Student: What is the target?

Tutor: It is a VPS28-domain-containing protein from Agaricomycetes fungi, or possibly one domain of it. The site is a helical surface with exposed nonpolar side chains, small polar residues and a basic patch.

Student: Here is the target sequence: MLARTCDFQIPETGKWVAETTQSFITFMDALRLRMRAKDQLHPILQGLMTNYARFKASKDWEGRSRMVSWLITLNGMKASEELTEEQTRQLLFDVDYAYAEFFRSLSGDSDSKGGAT

And here is the starting design, a 71-residue minibinder: SSARDRRIRRRVVDALYRVLADEYREEPMFSRDLERRLRREVDAVLRAQGIRASDELKDRIVRELEARLRQ

In silico complex, binder last:
């Protein structure tokens, strides 16, 4: 089996950042457009969390646990069951919180310098 | 109660497993602190759910989650 090689070099971190950013925005827009059904929201949030969790720093972020908590809530719902309007607003708030946390981590302003010796 | 604890365990394990399974499969050699990392994840999720759980329940959740990840 030939090992695949890629002449085109894409910054892998940049691609993950872009994909994760797009996933956040897509999910928040869906909520703003009043998508509320479990069977619509659960796959999108699951996909977002899969991308989001690839960032090792996310293991320390409060937003991660909030979004996993929403996955737990959605898991307990029937497929066609809808979030209430209050739940939808809270979910949007929690996802926006997680997005802001993610975005701030990209600036590195809280990065403790590990290269100093 | 025991029925409450089983419901909490099932729901937390299922949700965290779905988030973590692909990451673990791609990098199966986590640090030797895998159990500690899973405990932090479980603690954070329970806090976000507003669930108070005994250390025994948390230990069961972590053990079940670790076992599923290693399958």
């Amino acid at each position: 089996m030939l090992a695949r090689t890629c002449d085109f070099q894409i910054p892998e971190t940049g691609k993950w950042v872009a994909e994760t950013t797009q996933s956040f925005i897509t999910f928040m827009d869906a909520l703003r457009l009043r998508m509320r059904a479990k069977d619509q929201l659960h796959p999108i949030l699951q996909g977002l969390m899969t991308n989001y969790a690839r960032f090792k720093a996310s293991k320390d972020w409060e937003g991660r646990s909030r979004m996993v908590s929403w996955l737990i809530t959605l898991n307990g719902m029937k497929a066609s069951e809808e979030l209430t309007e209050e739940q939808t607003r809270q979910l949007l708030f929690d996802v926006d919180y997680a997005y802001a946390e993610f975005f701030r981590s990209l600036s590195g302003d809280s990065d403790s310098k590990g290269g100093a010796t | 109660s025991s029925a409450r604890d089983r419901r909490i365990r099932r729901r937390v394990v299922d949700a965290l497993y779905r988030v973590l399974a692909d990451e673990y499969r791609e990098e199966p050699m986590f640090s030797r602190d895998l159990e500690r990392r899973l405990r932090r994840e479980v603690d954070a999720v329970l806090r976000a759910q507003g669930i108070r759980a005994s250390d025994e329940l948390k230990d069961r959740i972590v053990r079940e989650l670790e076992a599923r990840l290693r399958q």

How do they meet?

Tutor: On the binder's first helix, Ala15, Leu16 and Val19 rest against target Ile72, Val68 and Met49, respectively. On its second, Val45 touches target Ser65 and Val68, Gln49 hydrogen-bonds to Ser69, and Glu41 pairs with Arg64. All structures and binding verdicts here come from computation, not experiment. Each mutant is compared with the baseline, the best design so far.

Student: How would you describe the impact of E41N on binding?

Tutor: Negligible, most likely. Binder Glu41 forms a salt bridge with target Arg64, which neutral asparagine cannot keep. That suggests the bridge is dispensable, though the mutant's pose is uncertain. Glu41 stays.

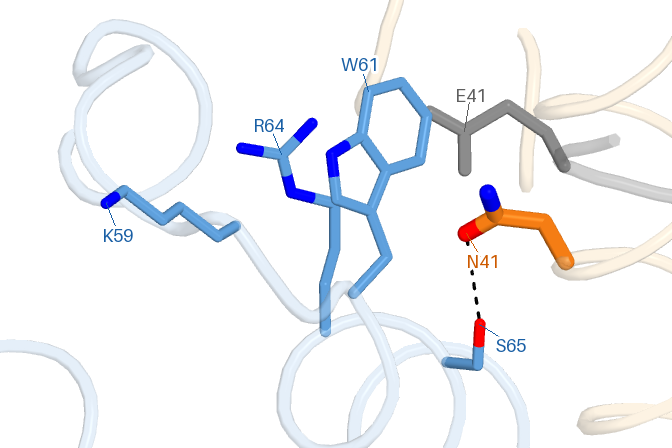
E41N near target Lys59, Arg64 and Ser65, with the old side chain gray, the new one orange and target residues blue. Each close-up shows one of several predicted models, with close polar atoms joined by dashes; only those that persist from model to model count as bonds in the text.

Student: Would you expect V19T to loosen this binder's hold on the target?

Tutor: No, the predicted hold is about the same. Threonine has valine's branched shape and touches target Met49 just as valine does, so a hydroxyl seems tolerable here. The baseline keeps Val19.

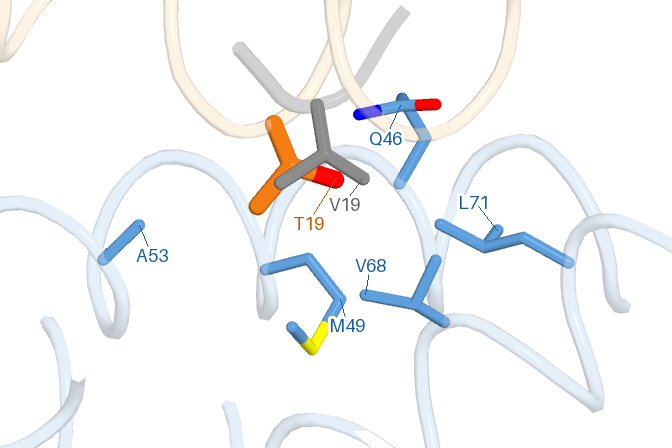
V19T beside target Met49, Ala53 and Val68.

Student: Is binding gained or reduced with R18Y?

Tutor: Neither; it's predicted to be essentially unchanged. Binder Arg18 only grazes target His42 and Gln46. Tyrosine lies against Gln46 and hydrogen-bonds to its backbone and to Thr50, while other first-helix residues pick up contacts too. Why these bring no gain is unclear, and Arg18 stays.

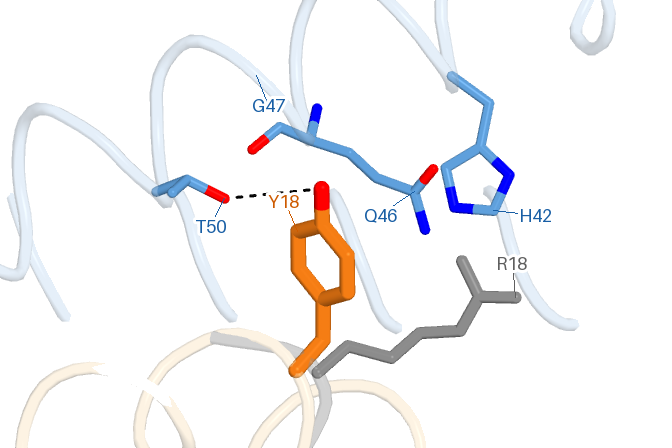
R18Y with target His42, Gln46 and Thr50.

Student: What impact does A15Y have?

Tutor: Negative for binding, most likely. Binder Ala15 sits against target Ile72, and with tyrosine there is no reliable pose. I infer that the ring is too bulky for the space.

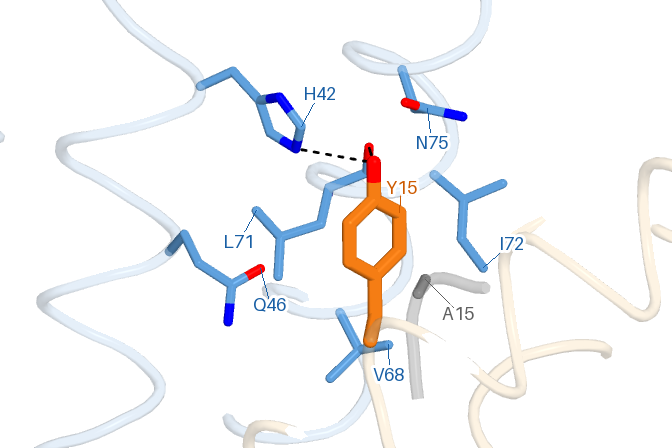
A15Y among target Val68, Leu71, Ile72 and Asn75.

Student: Would you expect A15M to loosen the hold?

Tutor: Yes, it loosens in the prediction. Methionine is flexible and nonpolar, which might suit target Ile72, but the placement again becomes uncertain. Even an unbranched chain may need more room than alanine's site offers.

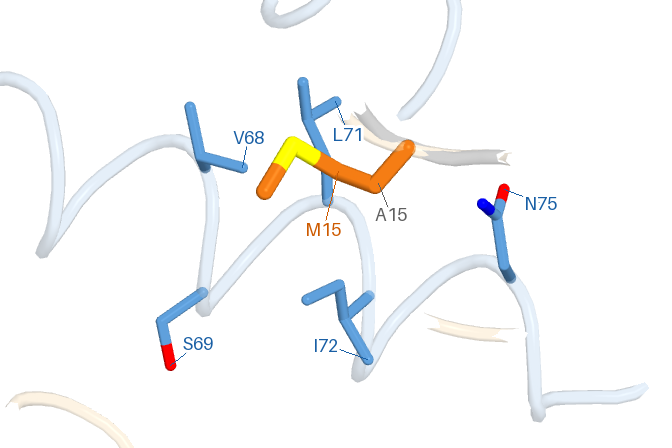
A15M laid onto the earlier design's pose, near target Val68, Leu71 and Ile72.

Student: Is binding gained or reduced with V19A and A48D together?

Tutor: Reduced, by the prediction. V19A shortens the side chain touching target Met49, while A48D puts a charge where alanine skims target Ser65, Arg66 and Ser69. Lost packing or a poorly accommodated carboxylate could be responsible, but the pose is unresolved and neither mutation is isolated.

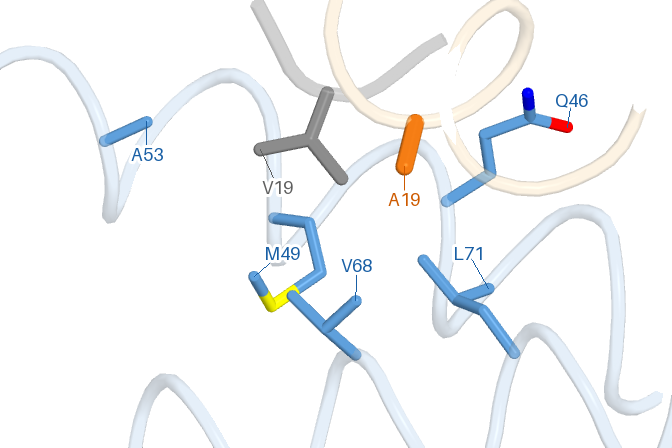
V19A near target Met49, Ala53 and Val68.

Student: How would you describe the impact of R11Y with Q49F?

Tutor: Probably negative for binding. Binder Arg11 only brushes target Ile72 and Gly76, whereas Gln49 hydrogen-bonds to the side chain and backbone of Ser69. Phenylalanine cannot make those bonds, but this mutant has no dependable pose and cannot tell us each mutation's share.

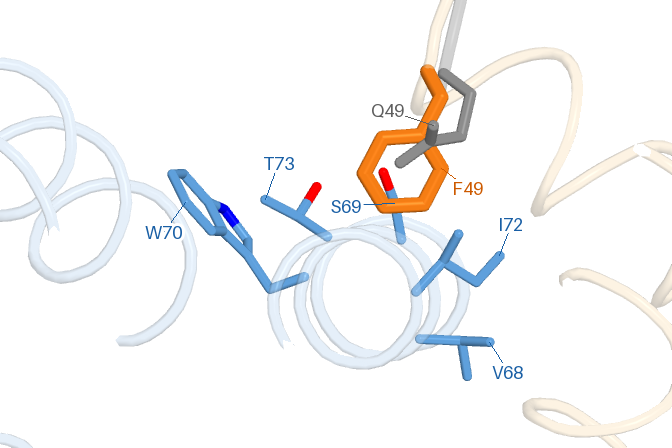
Q49F laid onto the earlier design's pose, by target Ser69, Ile72 and Thr73.

Student: Would you expect D22N with A48V to loosen the hold?

Tutor: No, the pair is predicted to tighten it. On the first helix, Asn22 settles against target Thr50, which aspartate hardly reaches. On the second, Val48 turns alanine's glancing touch into packing against target Ser65 and Ser69. Binder Arg11 also gains contact with Gly76, and Val45 with Ile72. Shedding a charge and filling a shallow gap could both help, so the credit stays with the pair. Both enter the baseline.

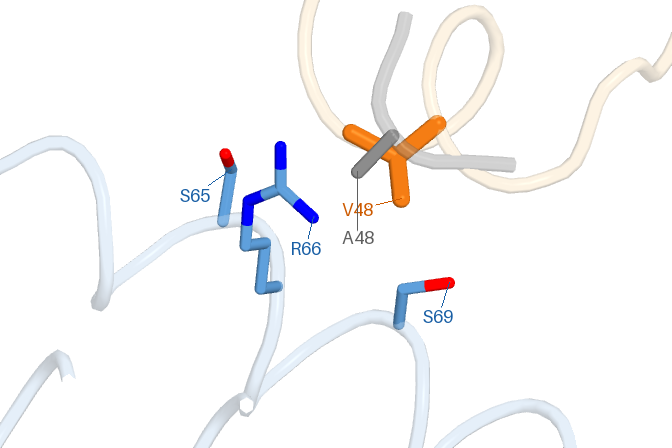
A48V facing target Ser65, Arg66 and Ser69.

Student: Is binding gained or reduced with V45I?

Tutor: Reduced, in the model. Binder Val45 now nestles among target Ser65, Val68 and Ile72. Isoleucine adds just one carbon, yet leaves the pose in doubt, which suggests valine already fills the space.

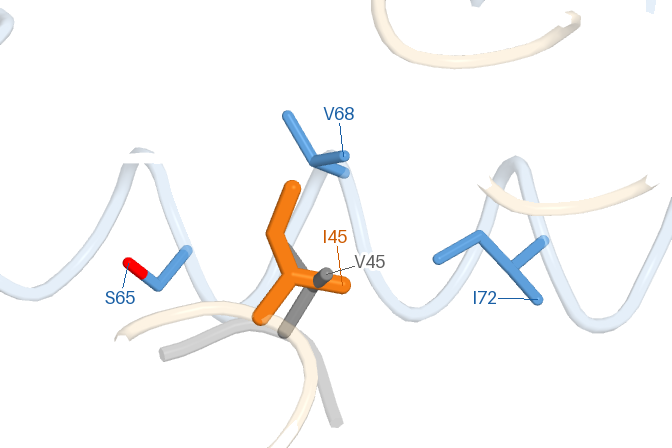
V45I against target Ser65, Val68 and Ile72.

Student: And the impact of R11K?

Tutor: Negative for binding, most likely. In this baseline, binder Arg11 lies against target Asn75 and Gly76. Lysine only grazes Ile72, and binder Val45 loses contact with Ser65. Both side chains are positive, so arginine's reach and flat tip may be what counts.

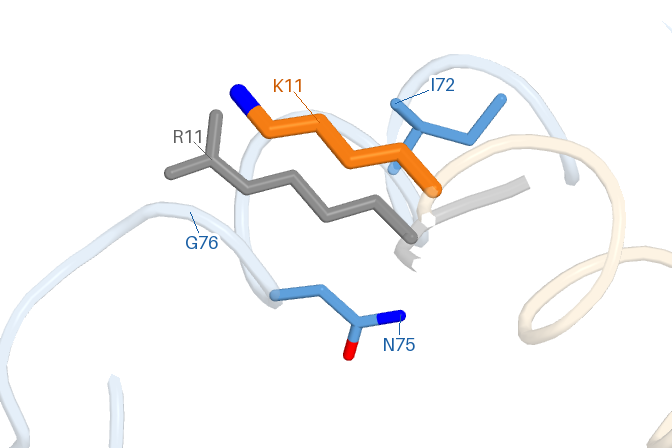
R11K near target Ile72, Asn75 and Gly76.

Student: Would you expect Q49F alone to loosen the hold?

Tutor: Yes, the predicted hold is far looser. Binder Gln49 now hydrogen-bonds to target Thr73 as well as Ser69, while touching Ile72. Phenylalanine yields no trustworthy pose, plausibly because its ring offers those polar groups no partner. This mutation can do the damage without R11Y.

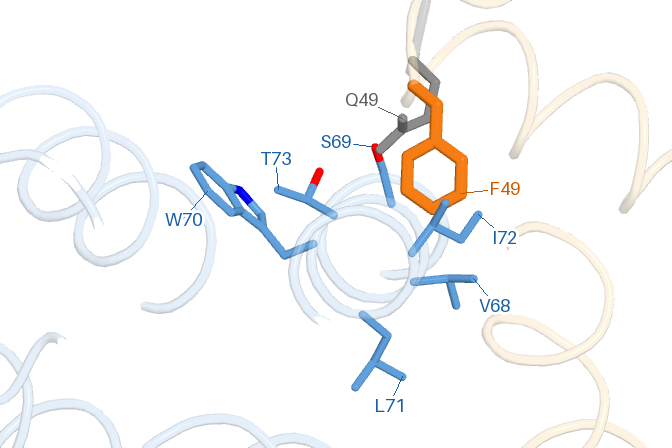
Q49F laid onto the earlier design's pose, beside target Ser69, Ile72 and Thr73.

Student: Is binding gained or reduced with A44V?

Tutor: Greatly reduced, as modelled. Binder Ala44 has only a faint contact with target Ser65, and valine leaves the binder's position unsettled. Its branching may crowd the interface or strain the second helix. A light contact need not mean spare room.

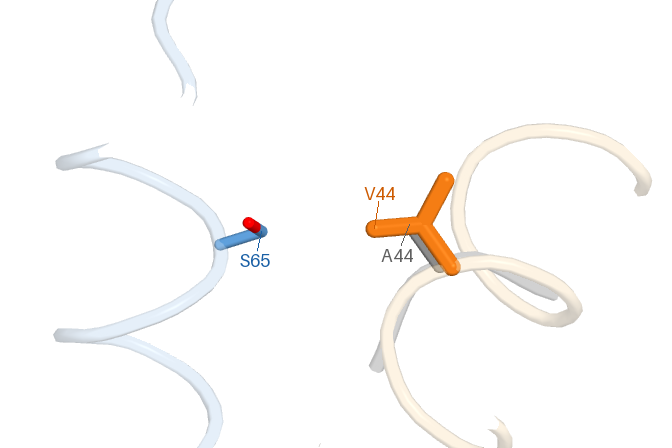
A44V opposite target Ser65.

Student: How would you describe the impact of E23K combined with A44V?

Tutor: Strongly negative for binding, most likely. Glu23, in the binder's loop, forms a salt bridge with target Arg64, and lysine would bring a like charge there. But the pose is unreliable and A44V is very damaging alone, so lysine's own effect is unknown.

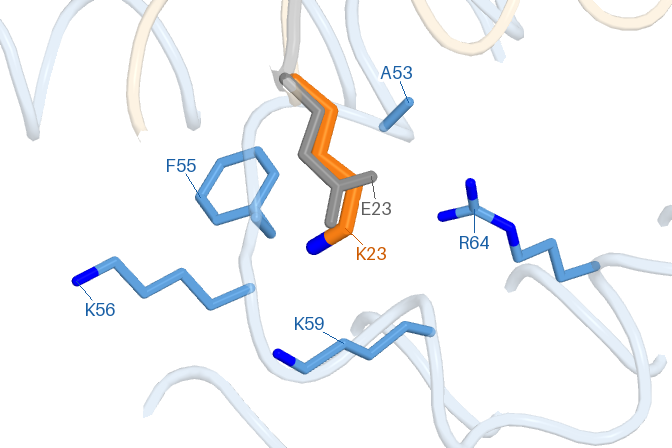
E23K laid onto the earlier design's pose, near target Lys56, Lys59 and Arg64.

Student: Would you expect E23P to loosen the hold?

Tutor: No, the computed hold is about the same. Proline gives up the bridge to target Arg64 but touches Ala53, and binder Val19 gains contact with Val68. The new packing may offset the lost charge pair. Glu23 stays.

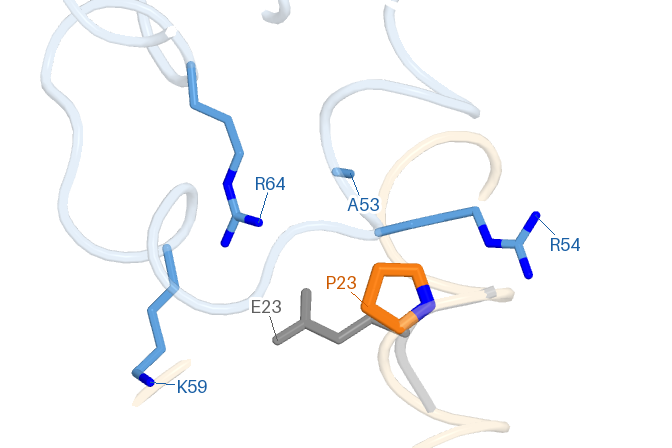
E23P with target Ala53, Arg54 and Arg64.

Student: Is binding gained or reduced with Y24P?

Tutor: Gained, and by a large predicted margin. Tyr24, also in the binder's loop, has no consistent contact with the target, whereas proline rests against target Arg54. Its ring restricts the backbone, so it may also hold the loop in a suitable shape. The gain comes despite binder Glu27 losing its salt bridge to target Lys56. Pro24 joins the baseline.

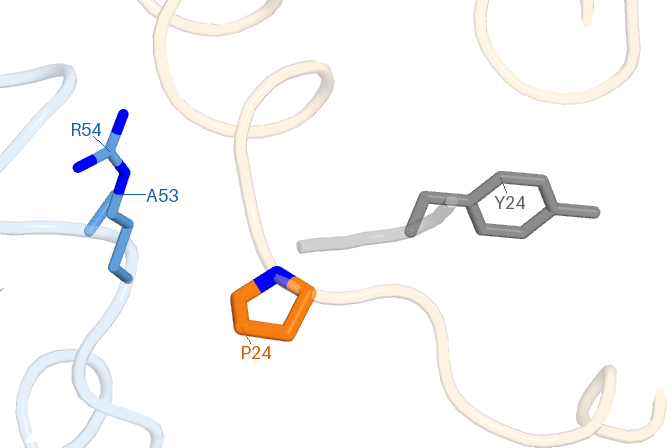
Y24P by target Ala53 and Arg54, with the old binder laid onto the new pose.

Student: What is the impact of A15G?

Tutor: Very negative for binding, most likely. Binder Ala15 now contacts target Leu71 and Ile72, while glycine scarcely reaches Val68 and Ile72. Removing the methyl costs packing and may destabilize the helix. Since tyrosine and methionine also fare worse, alanine seems to match the space.

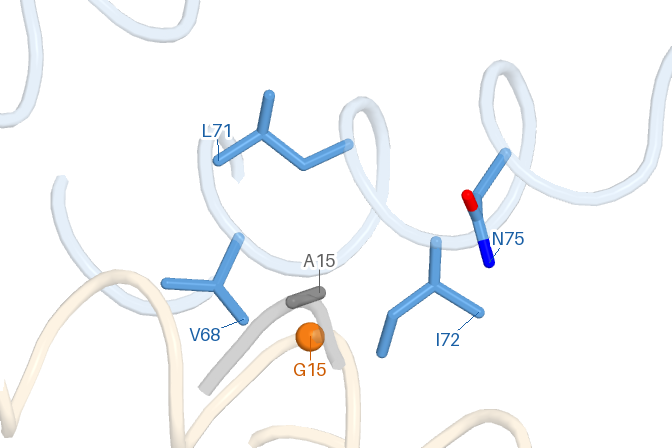
A15G near target Val68, Leu71 and Ile72.

Student: Would you expect E41I with V48I to loosen the hold?

Tutor: Yes, it is predicted to loosen a great deal. E41I removes the charge pairing with target Arg64, and V48I enlarges a side chain already touching Ser69. No clear pose emerges. The neutral result for E41N hints that charge loss is not the whole story, but either isoleucine could fit poorly.

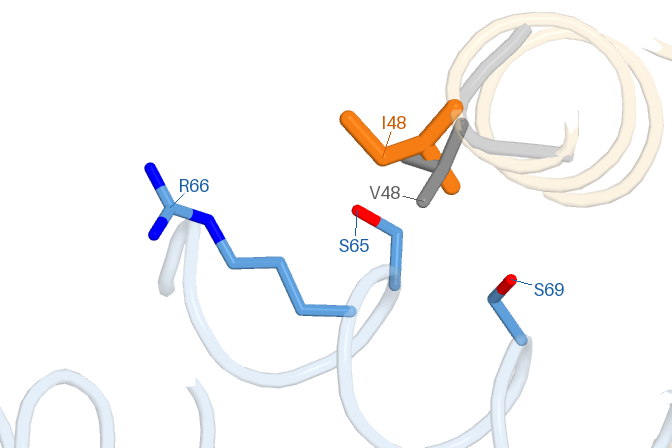
V48I laid onto the earlier design's pose, facing target Ser65, Arg66 and Ser69.

Student: Is binding gained or reduced with Q49R?

Tutor: Gained, according to the prediction. Arginine keeps glutamine's hydrogen bonds to target Ser69 and Thr73 and its contact with Ile72, and adds packing against Ser69. Elsewhere, binder Arg11 shifts from Gly76 to Ile72, which Val45 no longer touches. Unlike phenylalanine, arginine donates hydrogen bonds, and its long stem may cover this surface better than glutamine's. Arg49 enters the baseline.

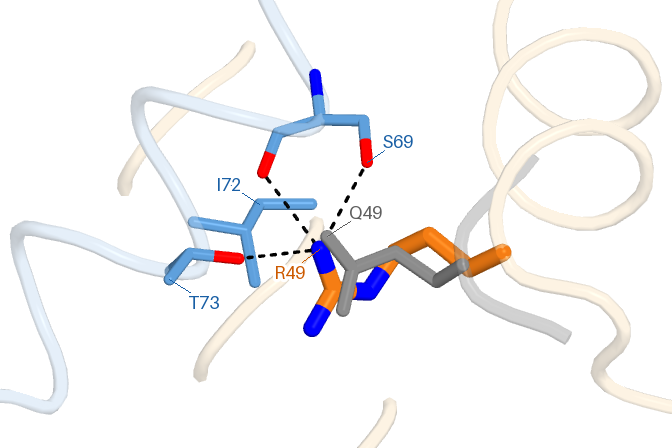
Q49R with target Ser69, Ile72 and Thr73.

Student: How would you describe the impact of V42I?

Tutor: Negative for binding, most likely. Neither side chain at this second-helix position makes lasting contact with the target. Yet binder Arg49 loses its hydrogen bonds to Ser69, and Arg11 moves from Ile72 to Asn75 and Gly76. The extra bulk may act indirectly, by shifting the binder's helices.

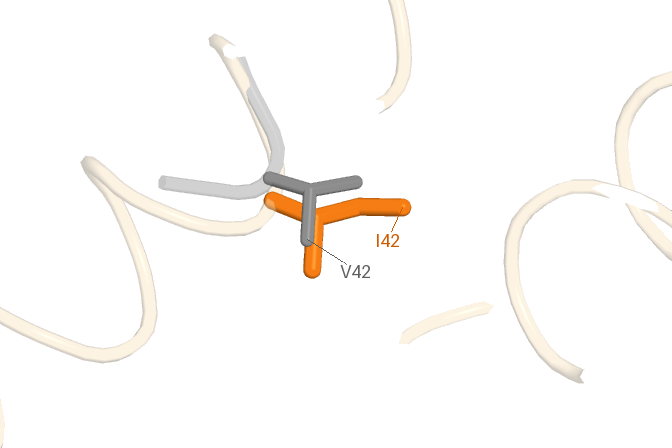
V42I, with no target residue close enough to be drawn.

Student: Which design is best overall?

Tutor: The one carrying D22N, Y24P, A48V and Q49R. Its modelled interface is confident, and its predicted binding is far better than the starting design's.

Its sequence is: SSARDRRIRRRVVDALYRVLANEPREEPMFSRDLERRLRREVDAVLRVRGIRASDELKDRIVRELEARLRQ

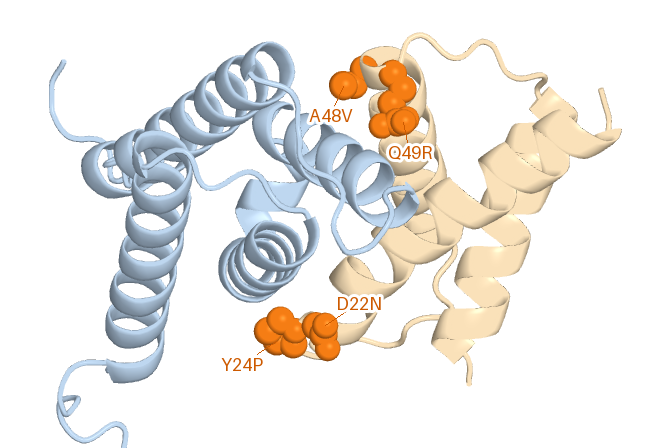
The whole final complex, with the target pale blue, the binder pale orange and side chains that differ from the start as orange spheres.

Student: So what does this target want from a binder?

Tutor: The predictions favor closely sized nonpolar side chains over target Met49, Val68 and Ile72, supplied by binder Ala15, Leu16, Val19 and Val45, with threonine tolerated at 19. At target Ser69 and Thr73, they favor a long hydrogen-bond donor at binder position 49, preferably arginine. They also favor arginine over lysine at 11, proline at 24 against target Arg54, and the combination of Asn22 and Val48 against Thr50, Ser65 and Ser69.

Binder Glu23, Glu26 and Glu41 complement target Lys56 and Arg64, although Glu23 and Glu41 can each be replaced with little predicted change. The predictions argue against enlarging Ala15, Val42, Ala44 or Val45, shrinking Ala15 to glycine, or putting phenylalanine at 49.